# Design review: a nanobody against ribosomal protein bS16

The target was small ribosomal subunit protein bS16: MLKIRLARHGRKGRPFYRVVVQDSRNARDGRFVERVGHYDPLTDPATFEVDAERIKHWLSHGAQPTETVHRFLAKEGLIEPFQPKPRSKRAEAKKAAAAAAAAAASDE

The starting binder was a 121-residue nanobody (VHH): EVQLVESGGGLVQAGGSLRLSCAASGFTVSTADMDWYRQAPGKQRVVVASINFNGRTLYSNSVKGRFTISRDNAKNTVYLQMNSLKPEDTAVYYCAADDYDRGTGTSYDYWGQGTQVTVSS

Structure prediction before any mutation:
């Protein structure tokens, strides 16, 4: 299974990351299929830069972004944002309202 | 032994051009991921351009459209063509390599000494 993930590249408390496509079957040997971007959390603002064409290519071939990469890609407009699962009293009320609306819509 | 030697830096007026070279020895540039970094005075070292082993390139937003990374496999050399230079491009420019055949795949294995680029207005 292909993943799109952050691979740590910096040292000595100086984190820098590559955005990589990696086959999970081979992830243990550190090999990448392709480097498609970089993430530097120490710039202000933090830098996330990717090759959009290659990202779209790998997504169309079934590559699965990690949760962290997904959030960044959504911010760039390359993938639909996650909708976090509701975990609060407000979330329960929203879920109940959505279920009621969906049931009404589907019956008609 | 692996070496990266940068050259081509210098003083240039805003709007001008420079071409940096990174001559590699001890490994093959076509089997490595290669980057150009820069470090402005008092700033952190940041990536500006990348070329992967498969020839794909990536640029930071601050240089996109102005800088071009390329390589000449016969000369085992990576280039950075810098056009439309601005005073904010003033920095020491470093070549870096991550050679899959010799590296860990988790950090740059090799760095050059750097070459100074100064852009005056």
């Amino acid at each position: 299974m292909l993943k799109i993930r952050l691979a740590r590249h910096g040292r000595k408390g100086r984190p820098f990351y590559r955005v990589v496509v990696q086959d999970s079957r081979n992830a243990r040997d550190g090999r990448f299929v392709e480097r498609v971007g970089h993430y530097d959390p120490l710039t202000d603002p933090a830098t996330f830069e990717v090759d959009a064409e290659r990202i779209k290519h790998w997504l169309s071939h079934g590559a699965q972004p990690t949760e962290t990469v997904h959030r960044f890609l959504a911010k760039e407009g390359l993938i639909e944002p996650f909708q976090p699962k509701p975990r609060s009293k407000r979330a329960e009320a929203k879920k109940a309202a959505a279920a009621a609306a969906a049931a009404a819509a589907s019956d008609e | 032994e692996v070496q990266l030697v940068e050259s081509g830096g210098g003083l240039v007026q805003a709007g001008g051009s420079l071409r940096l070279s990174c001559a590699a020895s001890g490994f093959t540039v076509s089997t490595a991921d290669m980057d150009w970094y820069r470090q402005a005075p008092g700033k952190q070292r940041v990536v500006v351009a990348s070329i992967n082993f498969n020839g794909r390139t990536l640029y930071s937003n601050s240089v996109k459209g102005r800088f071009t990374i390329s390589r000449d496999n016969a000369k085992n050399t990576v280039y950075l063509q810098m056009n439309s230079l601005k005073p904010e491009d003033t920095a020491v420019y470093y070549c870096a390599a991550d050679d899959y055949d010799r590296g860990t795949g988790t950090s740059y294995d090799y760095w050059g000494q750097g070459t100074q680029v100064t852009v005056s207005s």

The site lay mostly on the target's strands. There the basic pair R18 and R35 sat among the ring side chains of H9, F16, F32 and H38, while the acidic E34, E49 and D51 lay toward R54 on a target helix.

In the starting model, binder D33 and D35 in CDR1 and D98 in CDR3 formed salt bridges with target R18, and D35 also paired with target R35. In CDR2, binder R56 paired with target D51 and E53, and binder L58 rested against target G37, H38, V50 and D51.

Residues are numbered sequentially along each chain, not by an antibody scheme. All structures and outcomes described here were computed, and none was measured in an assay.

## CDR2 and the acids facing the arginine pair

The first candidate, L58F/Y59W in CDR2, scored below the starting design. Binder L58 had been nestled against the target's strands, whereas Y59 only grazed target E49. The larger rings may have fitted poorly, but the model could not place this candidate reliably, so their contacts were unknown.

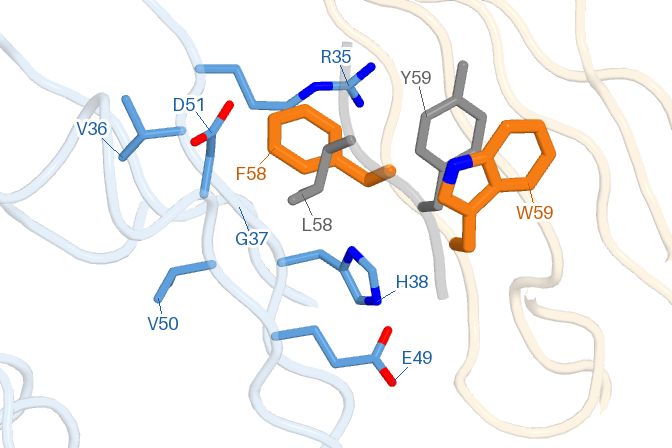
L58F/Y59W near target G37, H38, E49 and D51, with old side chains in gray, new ones in orange and target residues in blue. These views use one predicted model apiece and draw its polar contacts as dashes; some don't hold up in repeat predictions, and the text doesn't count them.

D35S/D98Q was predicted to be severely damaging. It neutralized two binder acids that had paired with target R18, one of them also with R35, and no dependable complex emerged. Lost charge pairing was a plausible cause, although the two changes could not be weighed separately.

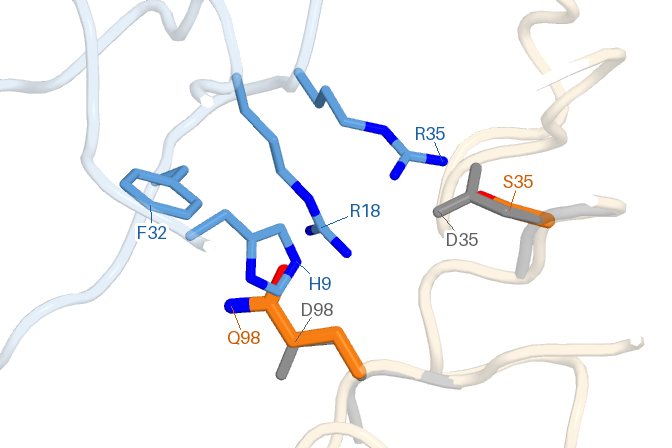
D35S/D98Q laid onto the earlier pose, beside target H9, R18, F32 and R35.

With D33S/R56Q/L58I, the modelled interaction became much weaker. Serine and glutamine lacked the charges that binder D33 had offered to target R18 and binder R56 to target D51 and E53. Isoleucine also altered the shape at position 58, and the uncertain binding geometry left open which loss mattered most.

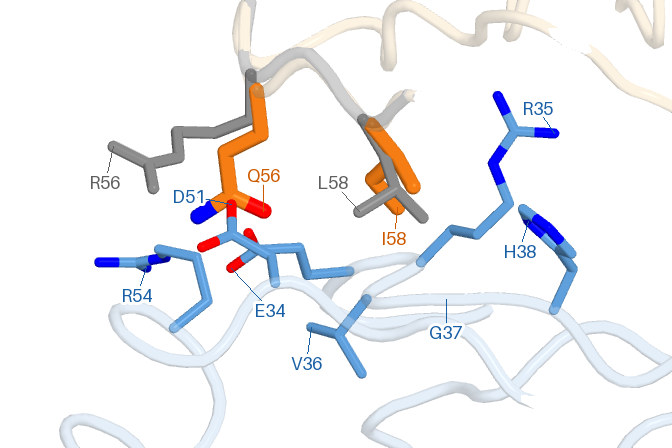
R56Q and L58I superimposed on the earlier pose, near target G37, H38, D51 and R54.

N54K/R56H/T57L, all in CDR2, was superior by the score and became the current lead. Binder N54 had hardly reached target E34, but the longer, positive lysine lay against it and formed a salt bridge, despite the nearby target R54. Binder H56 gave up the arginine's salt bridges and hydrogen-bonded to target R54, replacing a close approach of like charges.

Either adjustment could have suited this patch of mixed charge, while binder L57, like the threonine, only brushed target D51. Elsewhere, binder D109 gained contact with target H9, and packing was lost between binder Q44 and target R14 and between binder L58 and target H38.

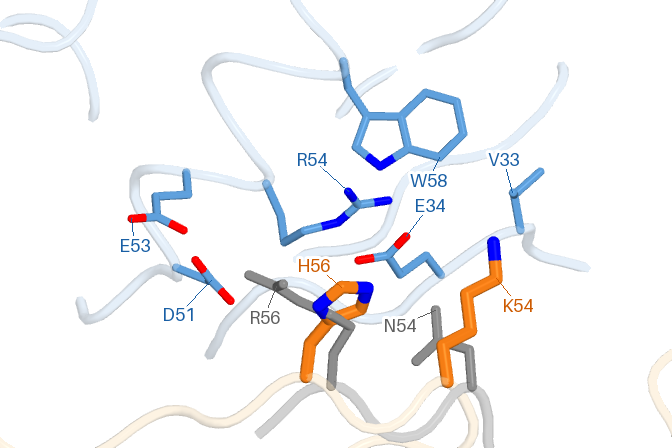
N54K and R56H with target E34, D51, E53 and R54.

## The CDR2 packing site and the other loops

The predicted effect of H56T/L57H/Y100P/G103Q was strongly negative relative to the current lead. It removed the histidine bonded to target R54 and the CDR3 tyrosine lying against target F32. Proline might also have distorted CDR3, but there was no trustworthy structure in which to check.

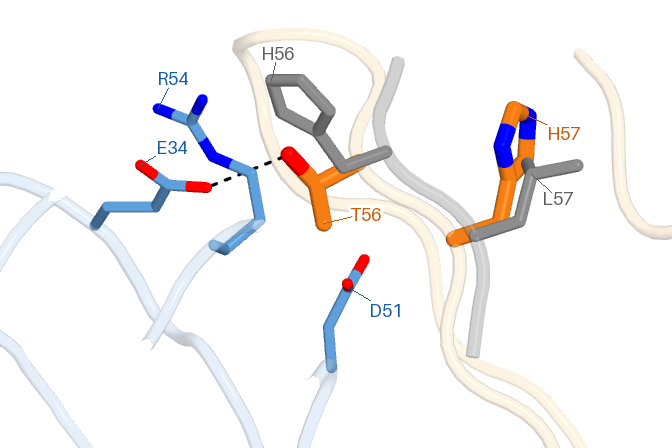
H56T and L57H beside target E34, D51 and R54.

L58I/G103I was inferior by the score. In the current lead, binder L58 contacted target E49, V50 and D51, whereas isoleucine, which branches nearer the backbone, met V36, G37 and E49. In CDR3, I103 lost the glycine's faint contact with target R31. These modest shifts did not clearly explain the decline.

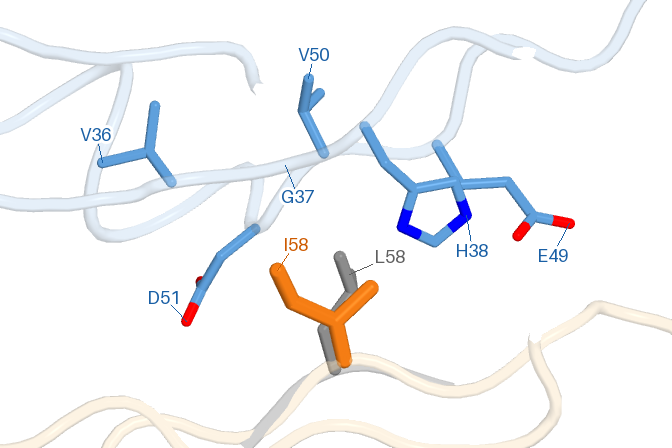
L58I among target V36, G37, E49, V50 and D51.

D35W/G103Y scored far below the current lead. Binder D35 had bridged target R18 and R35, which a bulky, neutral tryptophan could not do by charge. That was a likely liability, although the tyrosine introduced into CDR3 may have contributed, and the candidate had no reliably predicted position.

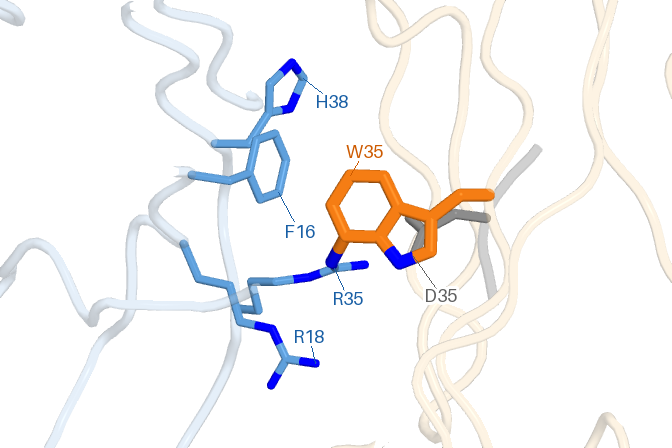
D35W with target F16, R18, R35 and H38.

L58T/G103Q also made the modelled interaction much weaker. Threonine offered less nonpolar surface than leucine to the target stretch from E49 to D51, and glutamine replaced a flexible glycine near target R31. The complex was too uncertain to yield new contacts.

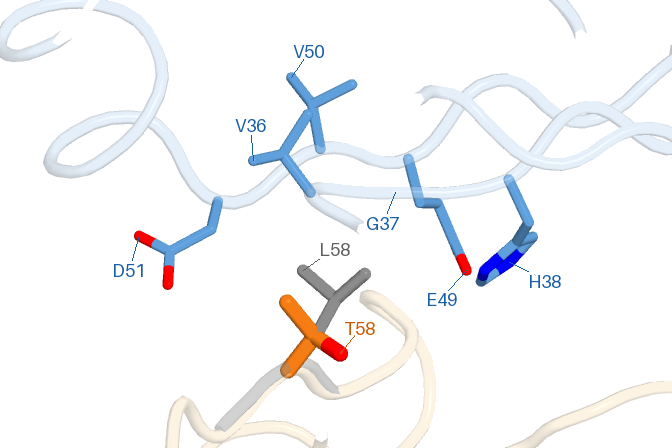
L58T placed on the earlier pose, near target E49, V50 and D51.

For D33Y/L58R/D109H, the predicted effect was large and negative. In the current lead, binder D33 paired with target R35, L58 lay against target V50 and its neighbors, and D109 touched target H9. Removing two acids and adding an arginine may have been unfavorable beside the target's basic pair, but no settled binding mode was available to confirm it.

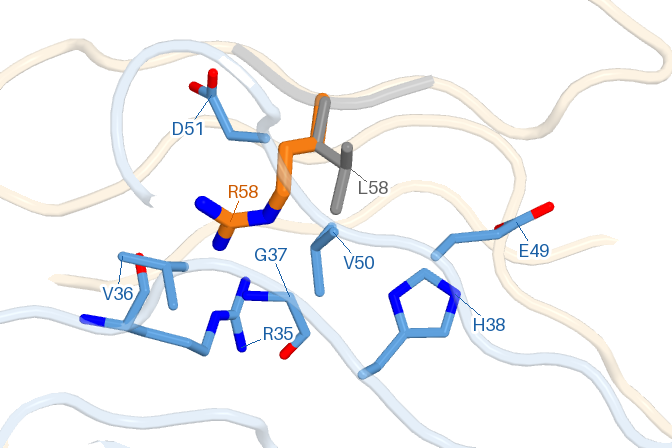
L58R overlaid on the earlier pose, with target R35, H38, E49 and D51.

N52D/H56P/L58Y/D109Y was far inferior by the score. Every replaced residue had touched the target, including binder N52 through a hydrogen bond to the backbone of target R35. Aspartate lacks asparagine's donor group, and proline cannot reproduce histidine's side-chain hydrogen bond. With no credible placement, these remained possible explanations only.

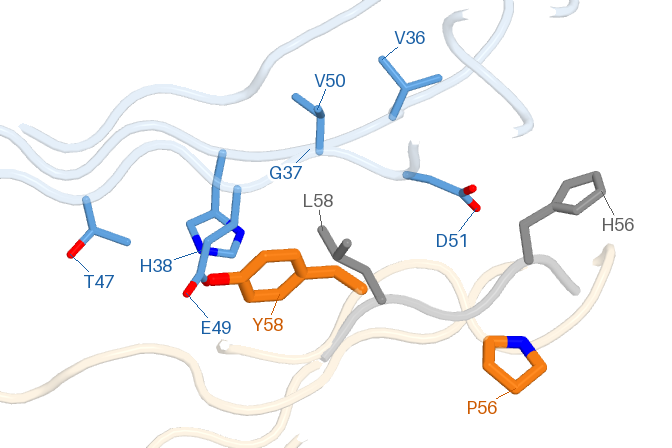
H56P and L58Y laid onto the earlier pose, near target H38, E49, V50 and D51.

K54R/L58I/D98E/D101N was predicted to be tolerated, scoring about level with the current lead, and was not carried forward. The binder's new arginine kept the salt bridge to target E34, and I58 again shifted toward target V36 and G37. Binder E98 reached both target R18 and R35, while N101 made no lasting contact.

Binder Y37 also gained a hydrogen bond to target R18, and binder D109 lost its contact with target H9. Conserved chemistry at the contacting positions may have preserved the fit, though gains and losses could also have cancelled.

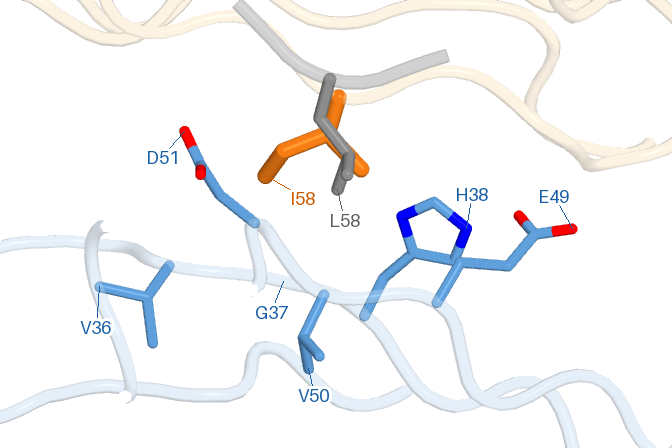
L58I beside target V36, G37, H38 and E49.

D33Q/S50D/H56Y was predicted to be highly damaging. It removed the binder acid paired with target R35 and enlarged the ring that had bonded to target R54. An acid at binder position 50, where serine had only skimmed target R35, did not rescue the combination, and the model found no convincing arrangement.

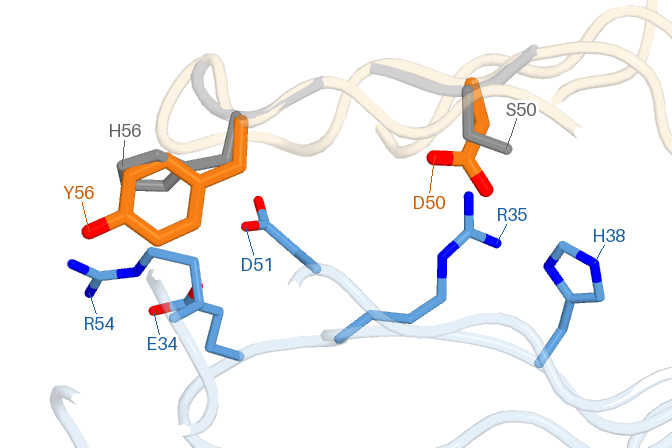
S50D and H56Y superimposed on the earlier pose, with target R35, H38, D51 and R54.

## CDR3 against target R18, R31 and F32

R102Y/G103Y scored far below the current lead. Both original binder residues had lightly touched target R31, and R102 also F32, so lost contacts hardly accounted for a drop this large. Two adjacent rings might have changed the loop's shape, but the bound geometry could not be established.

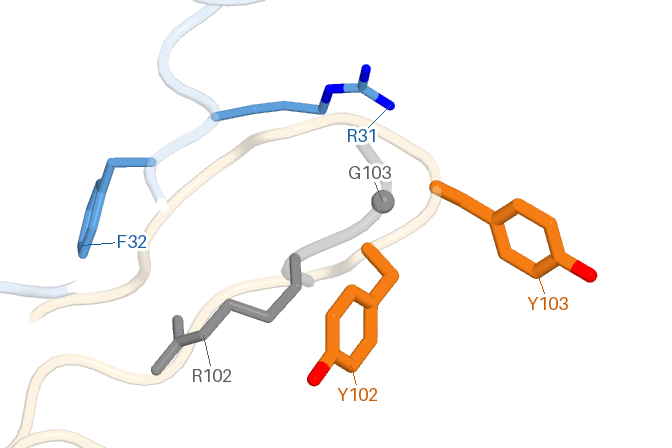
R102Y/G103Y placed on the earlier pose, beside target R31 and F32.

With D98I/R102S/G105A, the modelled interaction was again much weaker. Binder I98 still lay against target R18 but could not form the salt bridge, leaving a nonpolar group beside a charge. Binder S102 had no persistent contact, and A105 grazed target G30 and R31. New packing of binder Y37 on target F16 and binder L58 on target H38 did not compensate. The loss of a polar partner for target R18 was a reasonable suspect, though it was not isolated.

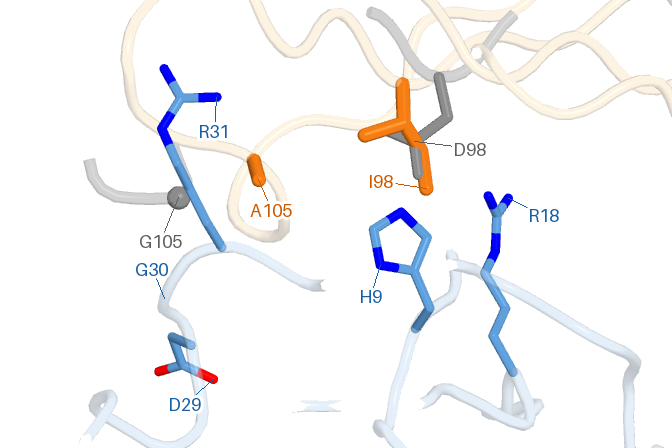
D98I and G105A with target H9, R18, G30 and R31.

Y59V/D98Q/D101N/G103I was predicted to be advantageous, and all four changes entered the current lead. Binder Q98 stayed against target R18 and replaced the salt bridge with a hydrogen bond. Binder V59 and N101 had no stable contacts, and I103 only brushed target R31. In the framework, S60 gained a hydrogen bond to target E49 and Q44 met target L42, while D109 in CDR3 lost contact with target H9.

Taken with the glutamate and isoleucine results, this suggested that position 98 needed hydrogen bonding more than charge. It also cast suspicion on D35S in the earlier D35S/D98Q pair, although the surrounding sequence differed.

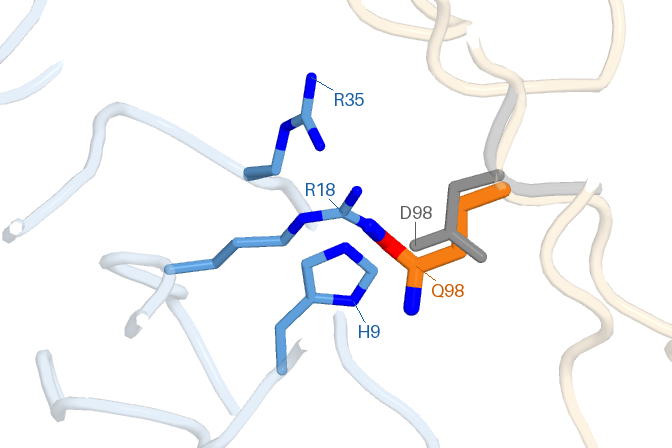
D98Q beside target H9, R18 and R35.

Y100D/Y108N scored above the current lead and was carried forward. Binder D100 retained little of the tyrosine's packing on target F32, and position 108 had no steady contact before or after. The new bonds appeared at binder N101, which hydrogen-bonded to target R31 and to the backbone of F32, including a backbone-to-backbone bond. Binder Q44 lost its contact with target L42. Replacing the rings may have let CDR3 settle along the target, an indirect effect that could not be assigned to either change alone.

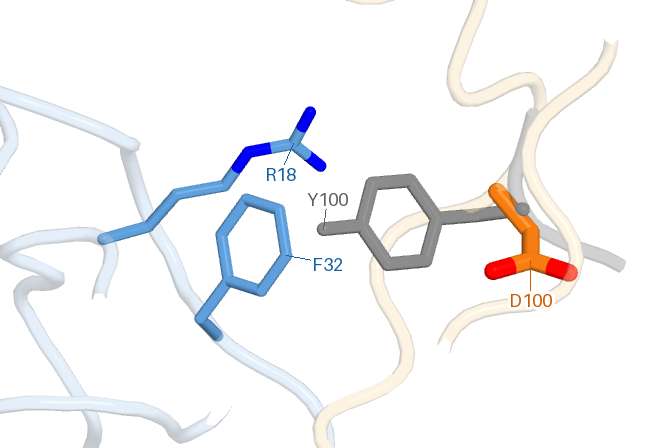
Y100D with target R18 and F32.

## The interface as a whole

The best design combined N54K/R56H/T57L, Y59V/D98Q/D101N/G103I and Y100D/Y108N: EVQLVESGGGLVQAGGSLRLSCAASGFTVSTADMDWYRQAPGKQRVVVASINFKGHLLVSNSVKGRFTISRDNAKNTVYLQMNSLKPEDTAVYYCAAQDDNRITGTSNDYWGQGTQVTVSS

It was far superior to the starting design by the score, and its interface was predicted with confidence. In that model, binder I103 lay against target Q22, G30, R31 and F32 and shared a backbone hydrogen bond with G30. Binder S107 and D109 hydrogen-bonded to target H9, and D109 also paired with target R18.

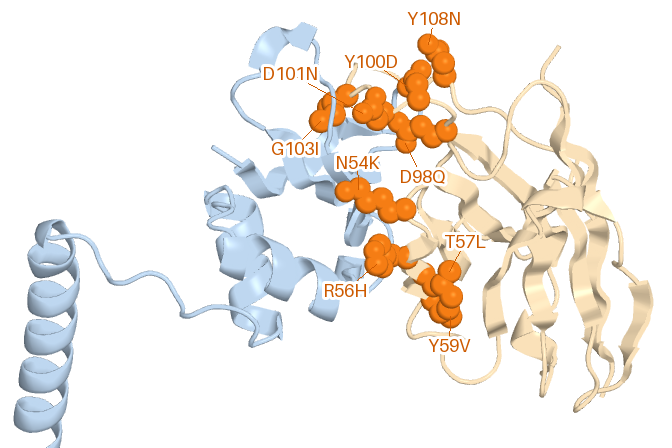
The whole final complex, with the target in pale blue, the binder in pale orange and side chains that differ from the start as orange spheres.

The predictions favored acids facing target R18 and R35, supplied by binder D33, D35 and D109, together with a hydrogen-bonding side chain at position 98. In CDR2, they favored N52 against the target backbone, a positive residue at 54 for target E34, histidine at 56 for target R54, and leucine at 58, where isoleucine was tolerated in only one combination. In CDR3, they favored N101 and I103 pairing with the target backbone from G30 to F32. The framework added nonpolar V47 against target F16 and H38, along with hydrogen bonds to target R14 and E49.

The predictions disfavored candidates that removed the CDR1 acids, put an aromatic, polar or charged residue at binder position 58, made 98 nonpolar, or placed tyrosine or glutamine at 103. Every candidate carried several changes, so each of these preferences was inferred from combinations.